Target, a bacterial PadR family transcriptional regulator: MDNKVLRKLFLGFIQIHILHHAKEEEIYGTWMLEELREHGYEISAGTLYPILHSMEKDKLLDKKEVNVDGKIRKYYSITNKGESVLNEARAKAYELFKEIN

Starting nanobody (VHH), numbered sequentially rather than by an antibody scheme: QLQLVESGGGLVQAGGSLRLSCTASGSTSFMGWFRQGPGKEREFVAVIETMLGITYYVDSVKGRFTISRDNAKNTLYLQMNSLKSEDTAVYYCAAVRFGADPRIYWGKGTRVTVSS

The predicted pose of the binder on its target:
Amino acid sequence: MDNKVLRKLFLGFIQIHILHHAKEEEIYGTWMLEELREHGYEISAGTLYPILHSMEKDKLLDKKEVNVDGKIRKYYSITNKGESVLNEARAKAYELFKEIN
Amino acid sequence: QLQLVESGGGLVQAGGSLRLSCTASGSTSFMGWFRQGPGKEREFVAVIETMLGITYYVDSVKGRFTISRDNAKNTLYLQMNSLKSEDTAVYYCAAVRFGADPRIYWGKGTRVTVSS
Repeated sequence: MDNKVLRKLFLGFIQIHILHHAKEEEIYGTWMLEELREHGYEISAGTLYPILHSMEKDKLLDKKEVNVDGKIRKYYSITNKGESVLNEARAKAYELFKEIN
Repeated sequence: QLQLVESGGGLVQAGGSLRLSCTASGSTSFMGWFRQGPGKEREFVAVIETMLGITYYVDSVKGRFTISRDNAKNTLYLQMNSLKSEDTAVYYCAAVRFGADPRIYWGKGTRVTVSS
């Protein structure tokens, strides 16, 4: 199978999961990497962190920077726009999965 | 290489029930069931997304089949109730793991025969 469809689903579900967790509580990059890996989403920091930045730039996430043991950690939470996107994206992502076979 | 092992197939009378299981050898992002009836193409049955637990079913099984997953055991279930002869098929467990080279993995299948 050509994996172009699977790659689109991968990127879409990464964003869905980011929004889902950011809705439940504040999240940060290294935590999100491990969470995704545990559920079969193997993604590098070099891919994930630009996605987080892009989602904050698009106003789907709000960013807060906090000093944690002398290092700045970036925390993200969901916005109202992000919640609207999350609800729509869930339905579409599952329809695409049904069609890839 | 992710391994999927199905079990629970068998012969059952129409109106009866069966529970299929599928154990995965590692983490997955999606798990689901497909089936292939005699002389037919393989068709989607049900899917569950592993992290959020959101499910989707083909219309012909809604209300009769329930997909679920035990995350601690990496095990997928399909509870099949009110079975009909049209449900006769080989049922395949499928899983997706996303990464740099995302793939669909398939089990060998387990046969379900529904007698009238």

The site was largely helical. The target's Leu6, Leu9, Phe10, Phe13 and Phe97 offered a hydrophobic surface, bordered by His17, His20, Arg90, Tyr94 and a loop from Gly40 to Glu42. Binder Phe30 lay against target Phe13 and Phe97, binder Glu49 hydrogen-bonded to target His17 and Tyr41, and binder Phe98 formed backbone hydrogen bonds with the loop. All structures here were models, and all effects on binding were predicted by scoring them, not measured.

## Candidate 1

Leu52Val+Phe98Tyr was inferior to the starting design by the score. Binder Leu52 had touched target His17 and His20, and binder Phe98 had rested against target Leu6, Leu9, Phe10 and Tyr41. No reliable pose emerged, so a shorter reach at 52 and a hydroxyl in oily surroundings were only possible explanations.

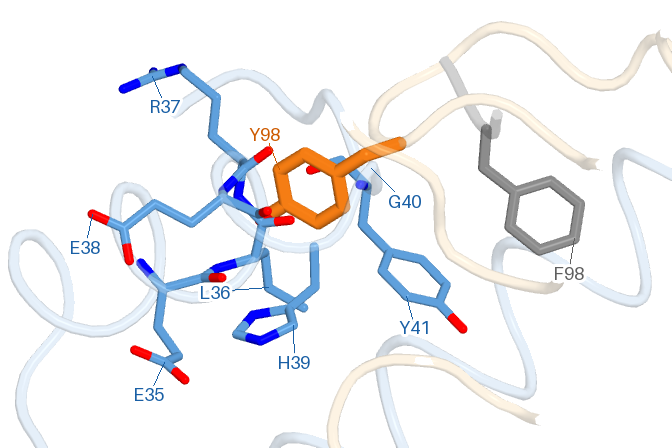
Phe98Tyr is laid onto the earlier pose near target Glu35 to Tyr41, with the old side chain gray, the new one orange and target residues blue. In every panel, a dashed line is a polar contact in that particular model; the text goes by what most predictions agree on, which may be fewer bonds.

## Candidate 2

The calculation disfavored Ser27Asp+Phe98Arg. Binder Ser27 had only grazed target Arg37, Glu38 and Gly40, whereas binder Phe98 had occupied a hydrophobic patch. Burying arginine's charge there was plausibly costly, but the candidate could not be placed with confidence.

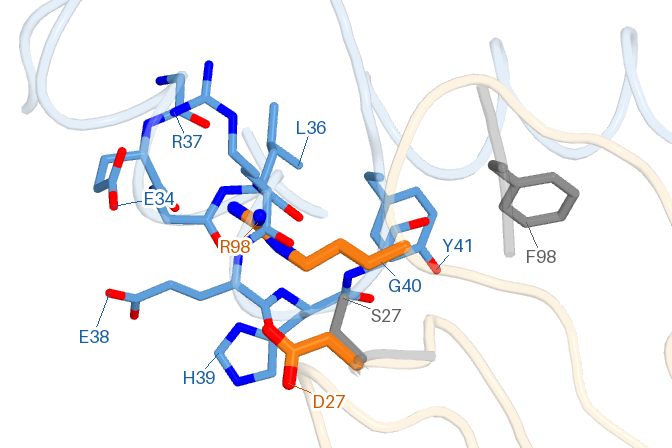
Ser27Asp and Phe98Arg are laid onto the earlier pose beside target Leu33 to Tyr41.

## Candidate 3

Ile54Trp+Ala100Leu had a positive predicted effect and became the incumbent, the best design so far and the basis for further replacements. Binder Ile54 had contacted target Arg90, while tryptophan also reached Phe13 and Ile16. Binder Leu100 made no steady contact, suggesting that the broad indole mattered more, although neither replacement was isolated. Binder Tyr56 also gained contact with target Arg90, while binder Ser29 lost a backbone hydrogen bond to target His39.

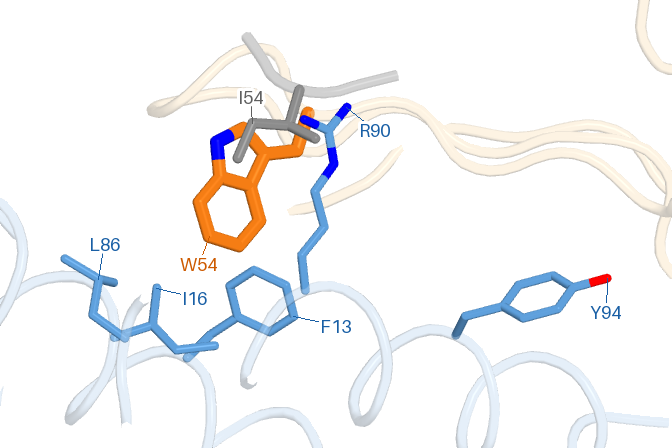
Ile54Trp is shown with target Phe13, Ile16, Leu86, Arg90 and Tyr94.

## Candidate 4

Met51Ser+Leu100Asn was superior by the score and was carried forward. Binder Met51 had touched target His17, Glu35 and His39; serine kept only His39. Binder Asn100 merely brushed target Arg7 and Glu42. These contacts did not explain the gain, though a polar residue may have suited the little-buried binder position 100.

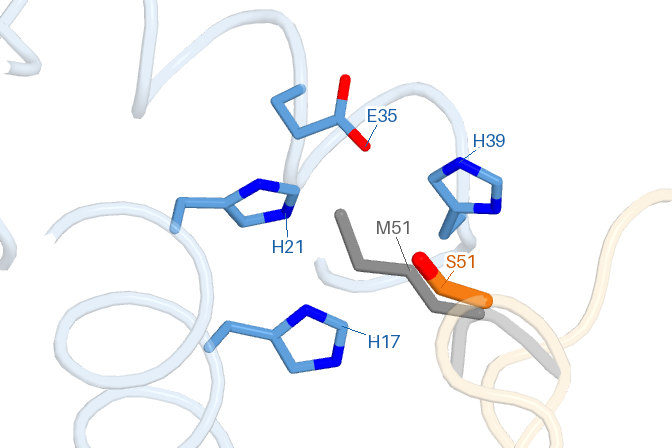
Met51Ser is shown with target His17, His21, Glu35 and His39.

## Candidate 5

The predicted effect of Ser29Asp+Ser51Thr was strongly negative. Binder Ser29 had hydrogen-bonded to the backbone of target Gly40 and touched Tyr41, while binder Ser51 had met target His39. The candidate had no dependable pose. Aspartate lacks serine's donor hydroxyl and threonine adds a branch, so either could have disturbed this edge of the site.

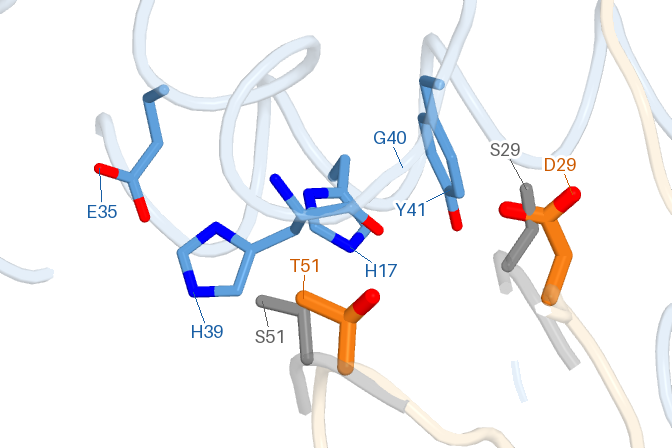
Ser29Asp and Ser51Thr appear near target His39, Gly40 and Tyr41.

## Candidate 6

Gly53Glu+Phe98Ser+Gly99Ser was favored by the calculation and became the incumbent. Binder Ser98 touched only target Gly40, giving up phenylalanine's hydrophobic contacts and backbone bonds. Binder Ser99 apparently compensated: where glycine had hardly made contact, it met target Phe10 and hydrogen-bonded to the backbone of Gly40 and Glu42. Binder Ser29 and Phe30 also reached target Phe10, while binder Glu53 found no steady partner.

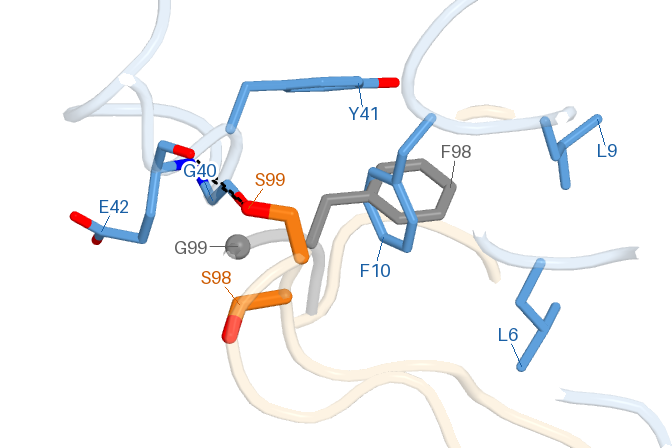
Phe98Ser and Gly99Ser appear with target Leu6, Leu9, Phe10 and Gly40 to Glu42.

## Candidate 7

Leu52Ser+Arg103Leu was far inferior by the score. Binder Leu52 had covered target Phe13, His17 and His20, whereas binder Arg103 had only skimmed target Leu6. Removing nonpolar cover from those rings seemed the likelier cause, but no trustworthy pose was available to check this.

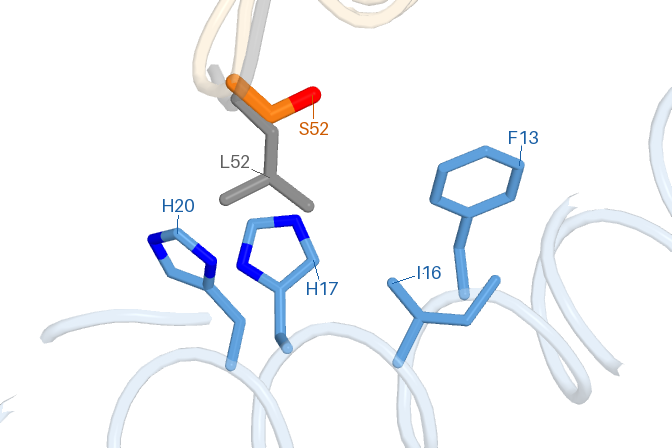
Leu52Ser is laid onto the earlier pose among target Phe13, Ile16, His17 and His20.

## Candidate 8

Leu52Ile+Ser98Met was disfavored by the calculation. Binder Ile52 kept target Phe13 and His20 but lost His17. Unlike serine, binder Met98 reached target Leu9, Phe10 and Tyr41, and it restored backbone bonds with Gly40 and Glu42. However, binder Ser29 and Phe30 lost target Phe10, and binder Tyr56 lost target Phe13. The new packing may have cost more than it supplied.

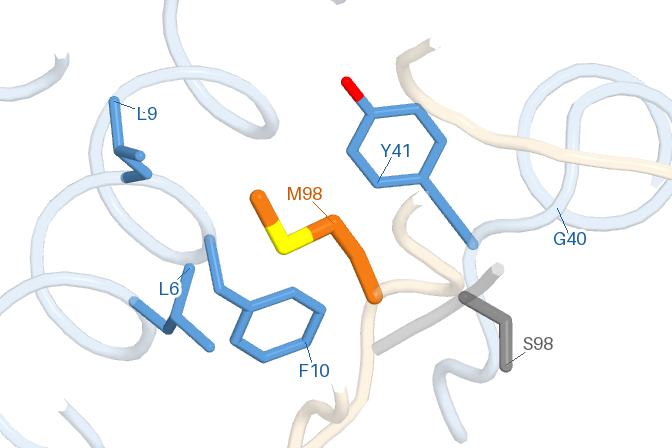
Ser98Met is shown with target Leu6, Leu9, Phe10, Gly40 and Tyr41.

## Candidate 9

Ser29Met+Glu49Ser+Ser51Asn had a large negative predicted effect and yielded no reliable placement. Serine was probably too short to keep binder Glu49's hydrogen bonds to target His17 and Tyr41. Binder Ser29 and Ser51 had both contacted target His39, so crowding by their larger replacements was another possibility.

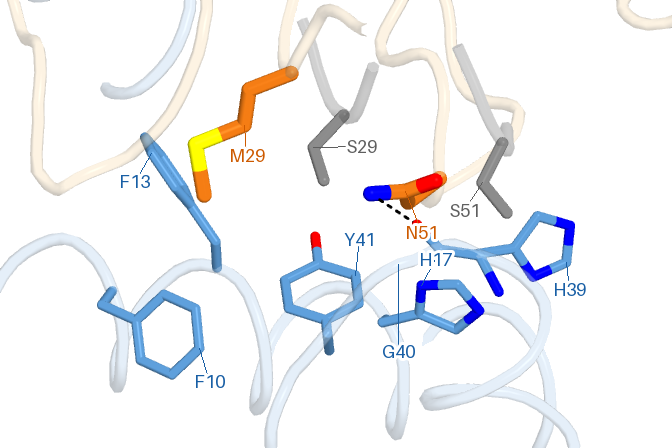
Ser29Met and Ser51Asn appear with target Phe10, Phe13, His17 and His39 to Tyr41.

## Candidate 10

The calculation strongly disfavored Trp54Ile+Ser98Leu+Pro102Ser. Binder Ile54 kept target Arg90 and gained Tyr94, but lost Ile16 and Leu86. Binder Leu98 made the contacts methionine had made, again as binder Ser29 and Phe30 lost target Phe10. Binder Ser102 settled against target Leu6, and binder Arg97 gained a salt bridge to target Glu42. This mixed exchange did not account for so large a decline.

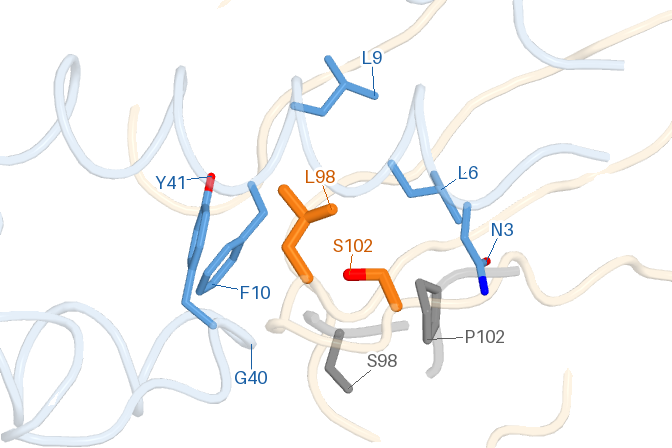
Ser98Leu and Pro102Ser appear with target Asn3, Leu6, Leu9, Phe10 and Tyr41.

## Candidate 11

By the score, Phe30Met+Tyr56Leu+Pro102Thr was far inferior. Binder Phe30 had contacted target Leu9, Phe10, Phe13 and Phe97, and binder Tyr56 had spanned target Phe13, Arg90, Ala93, Tyr94 and Phe97. Binder Pro102 had been peripheral. Losing both rings at once may have undone the central packing, though the new pose was uncertain.

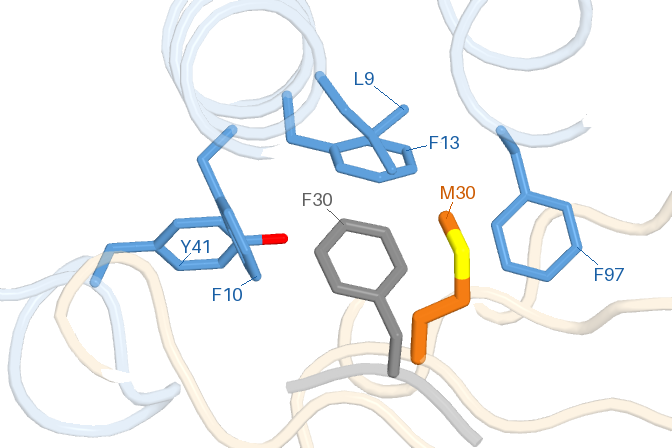
Phe30Met is shown with target Leu9, Phe10, Phe13, Tyr41 and Phe97.

## Candidate 12

Val47Gly+Ser51Glu+Trp54Glu was heavily disfavored by the calculation, and no credible pose resulted. Glycine removed the binder side chain that had touched target Phe97. The glutamates introduced charge beside target His39 and where tryptophan had met target Ile16, Leu86 and Arg90. Any attraction to that arginine presumably fell short of repaying the lost packing.

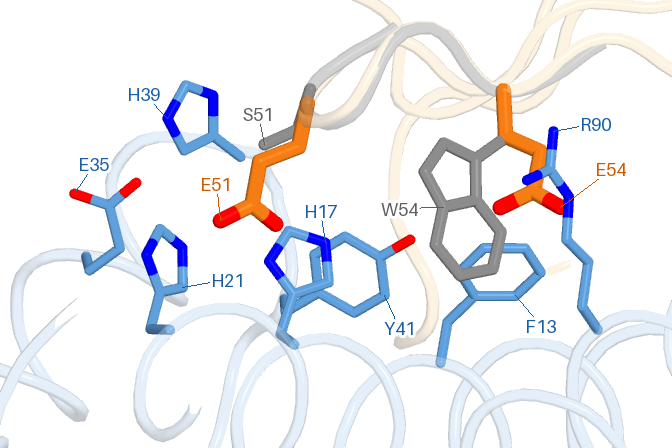
Ser51Glu and Trp54Glu are laid onto the earlier pose near target Phe13, His17, Glu35, His39 and Arg90.

## Candidate 13

For Glu49Gly+Ile104Leu, the predicted effect was strongly negative. Glycine eliminated the binder carboxylate that had bonded to target His17 and Tyr41, while leucine reshaped a side chain touching target Asp2, Leu6 and Ile100. Once again a candidate lacking binder Glu49 could not be confidently placed, which suggested an anchoring role without proving it.

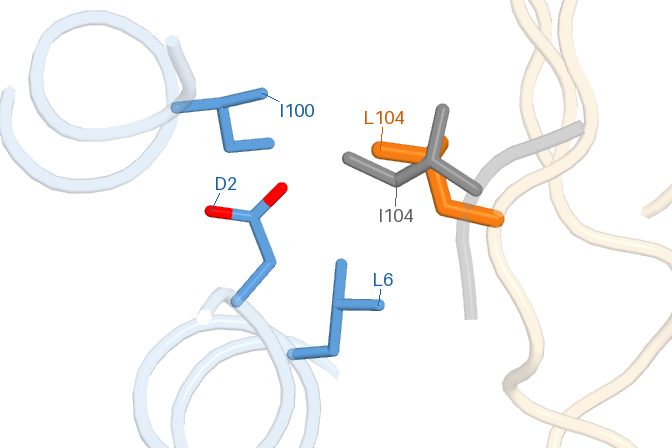
Ile104Leu is laid onto the earlier pose beside target Asp2, Leu6 and Ile100.

## Candidate 14

Ser98His+Arg103Leu was far inferior by the score and had no dependable pose. Binder Ser98 had sat against target Gly40, where a bulky polar ring may have fitted poorly. Arg103Leu, shared with candidate 7, also remained suspect despite the arginine's faint contact with target Leu6.

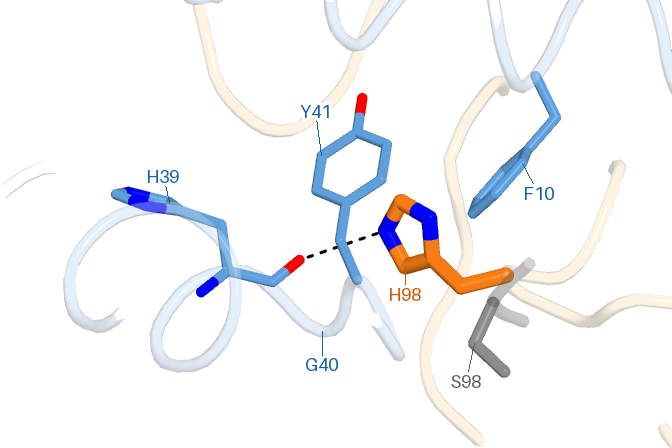
Ser98His is shown with target Phe10, His39, Gly40 and Tyr41.

## Candidate 15

The calculation favored Phe30Pro+Leu52Ile+Ser98Met, which replaced candidate 6 as the incumbent. It differed from candidate 8 only by Phe30Pro, so proline tipped the balance in this background. Binder Pro30 kept target Phe13 and Phe97 but released Leu9 and Phe10, which binder Met98 covered along with target Phe13 and Tyr41. The smaller ring may have relieved competition for that patch. Binder Ile52 now touched target Phe13, Ile16, His17 and His20, and its backbone hydrogen-bonded to target Arg90.

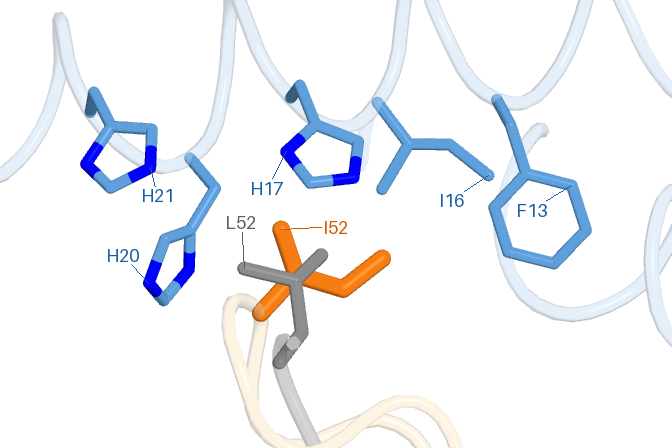
Leu52Ile is shown with target Phe13, Ile16, His17, His20 and His21.

## Candidate 16

Ile104Val had a positive predicted effect and was kept. Binder Val104 retained target Leu6 and Ile100 but lost Met1. Binder Val96 exchanged target Leu6 for Phe97, binder Arg42 packed against target Asn101, and the backbone of binder Glu53 bonded to target Arg90. This lone replacement earned the credit, perhaps because a smaller side chain let the interface settle differently.

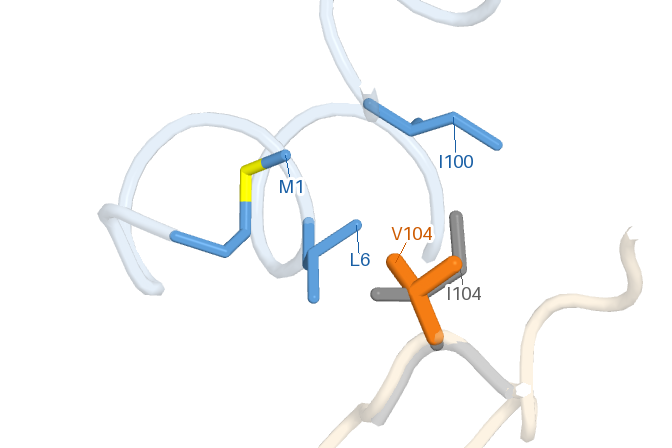
Ile104Val is shown with target Met1, Leu6 and Ile100.

## Candidate 17

Trp54Phe+Met98Asp was far inferior to the incumbent by the score. Binder Trp54 had lain against target Phe13, Arg90, Ala93 and Tyr94, donating a hydrogen bond to the Arg90 backbone that phenylalanine's ring could not supply. Aspartate brought charge where binder Met98 had covered hydrophobic residues. Either could have explained the decline, and no reliable pose distinguished them.

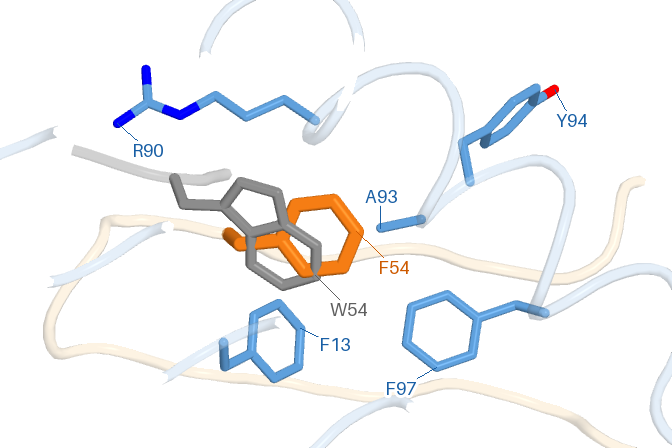
Trp54Phe is shown with target Phe13, Arg90, Ala93, Tyr94 and Phe97.

## The resulting design

The best design overall was candidate 16: QLQLVESGGGLVQAGGSLRLSCTASGSTSPMGWFRQGPGKEREFVAVIETSIEWTYYVDSVKGRFTISRDNAKNTLYLQMNSLKSEDTAVYYCAAVRMSNDPRVYWGKGTRVTVSS

It carried Phe30Pro+Met51Ser+Leu52Ile+Gly53Glu+Ile54Trp+Phe98Met+Gly99Ser+Ala100Asn+Ile104Val. It was far superior to the start by the score, and its interface was predicted with confidence.

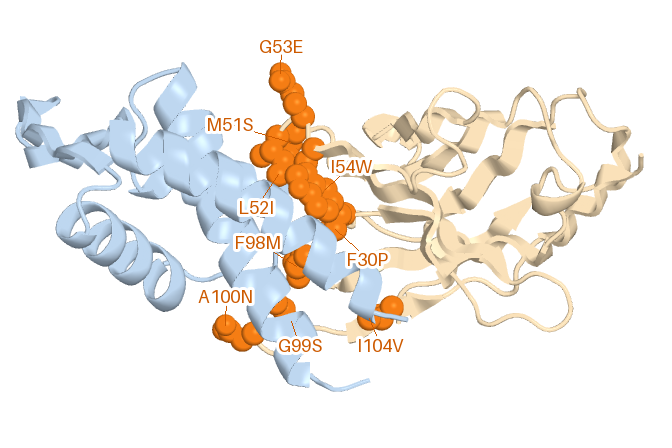
The whole final complex is shown with the target pale blue, the binder pale orange and side chains that differ from the start as orange spheres.

## What this target wanted

The predictions favored a binder that surrounded target Phe13 with complementary nonpolar shapes: compact Pro30, aliphatic Ile52, broad Trp54 and flexible Met98. Binder positions 30 and 98 were best chosen together, since Met98 and Ile52 were favored with Pro30 but not with Phe30. At binder position 104, valine suited the surface of target Leu6 and Ile100 better than isoleucine.

Polar contacts framed this core in the favored model. Binder Glu49 bonded to target His17 and Tyr41, binder Trp54 and the neighboring backbone held target Arg90, and binder Arg97 and the Met98 backbone engaged target Glu42. A small serine sufficed at binder position 51, beside target His39.

The predictions disfavored candidates that removed binder Glu49, shortened residue 52, replaced Trp54, enlarged Ser29 or Ser51, or put a charge or polar ring at 98. Those replacements all came in combinations, so each was a caution rather than an isolated effect. Overall, the calculation favored side chains that shared the hydrophobic surface while preserving the hydrogen bonds around it.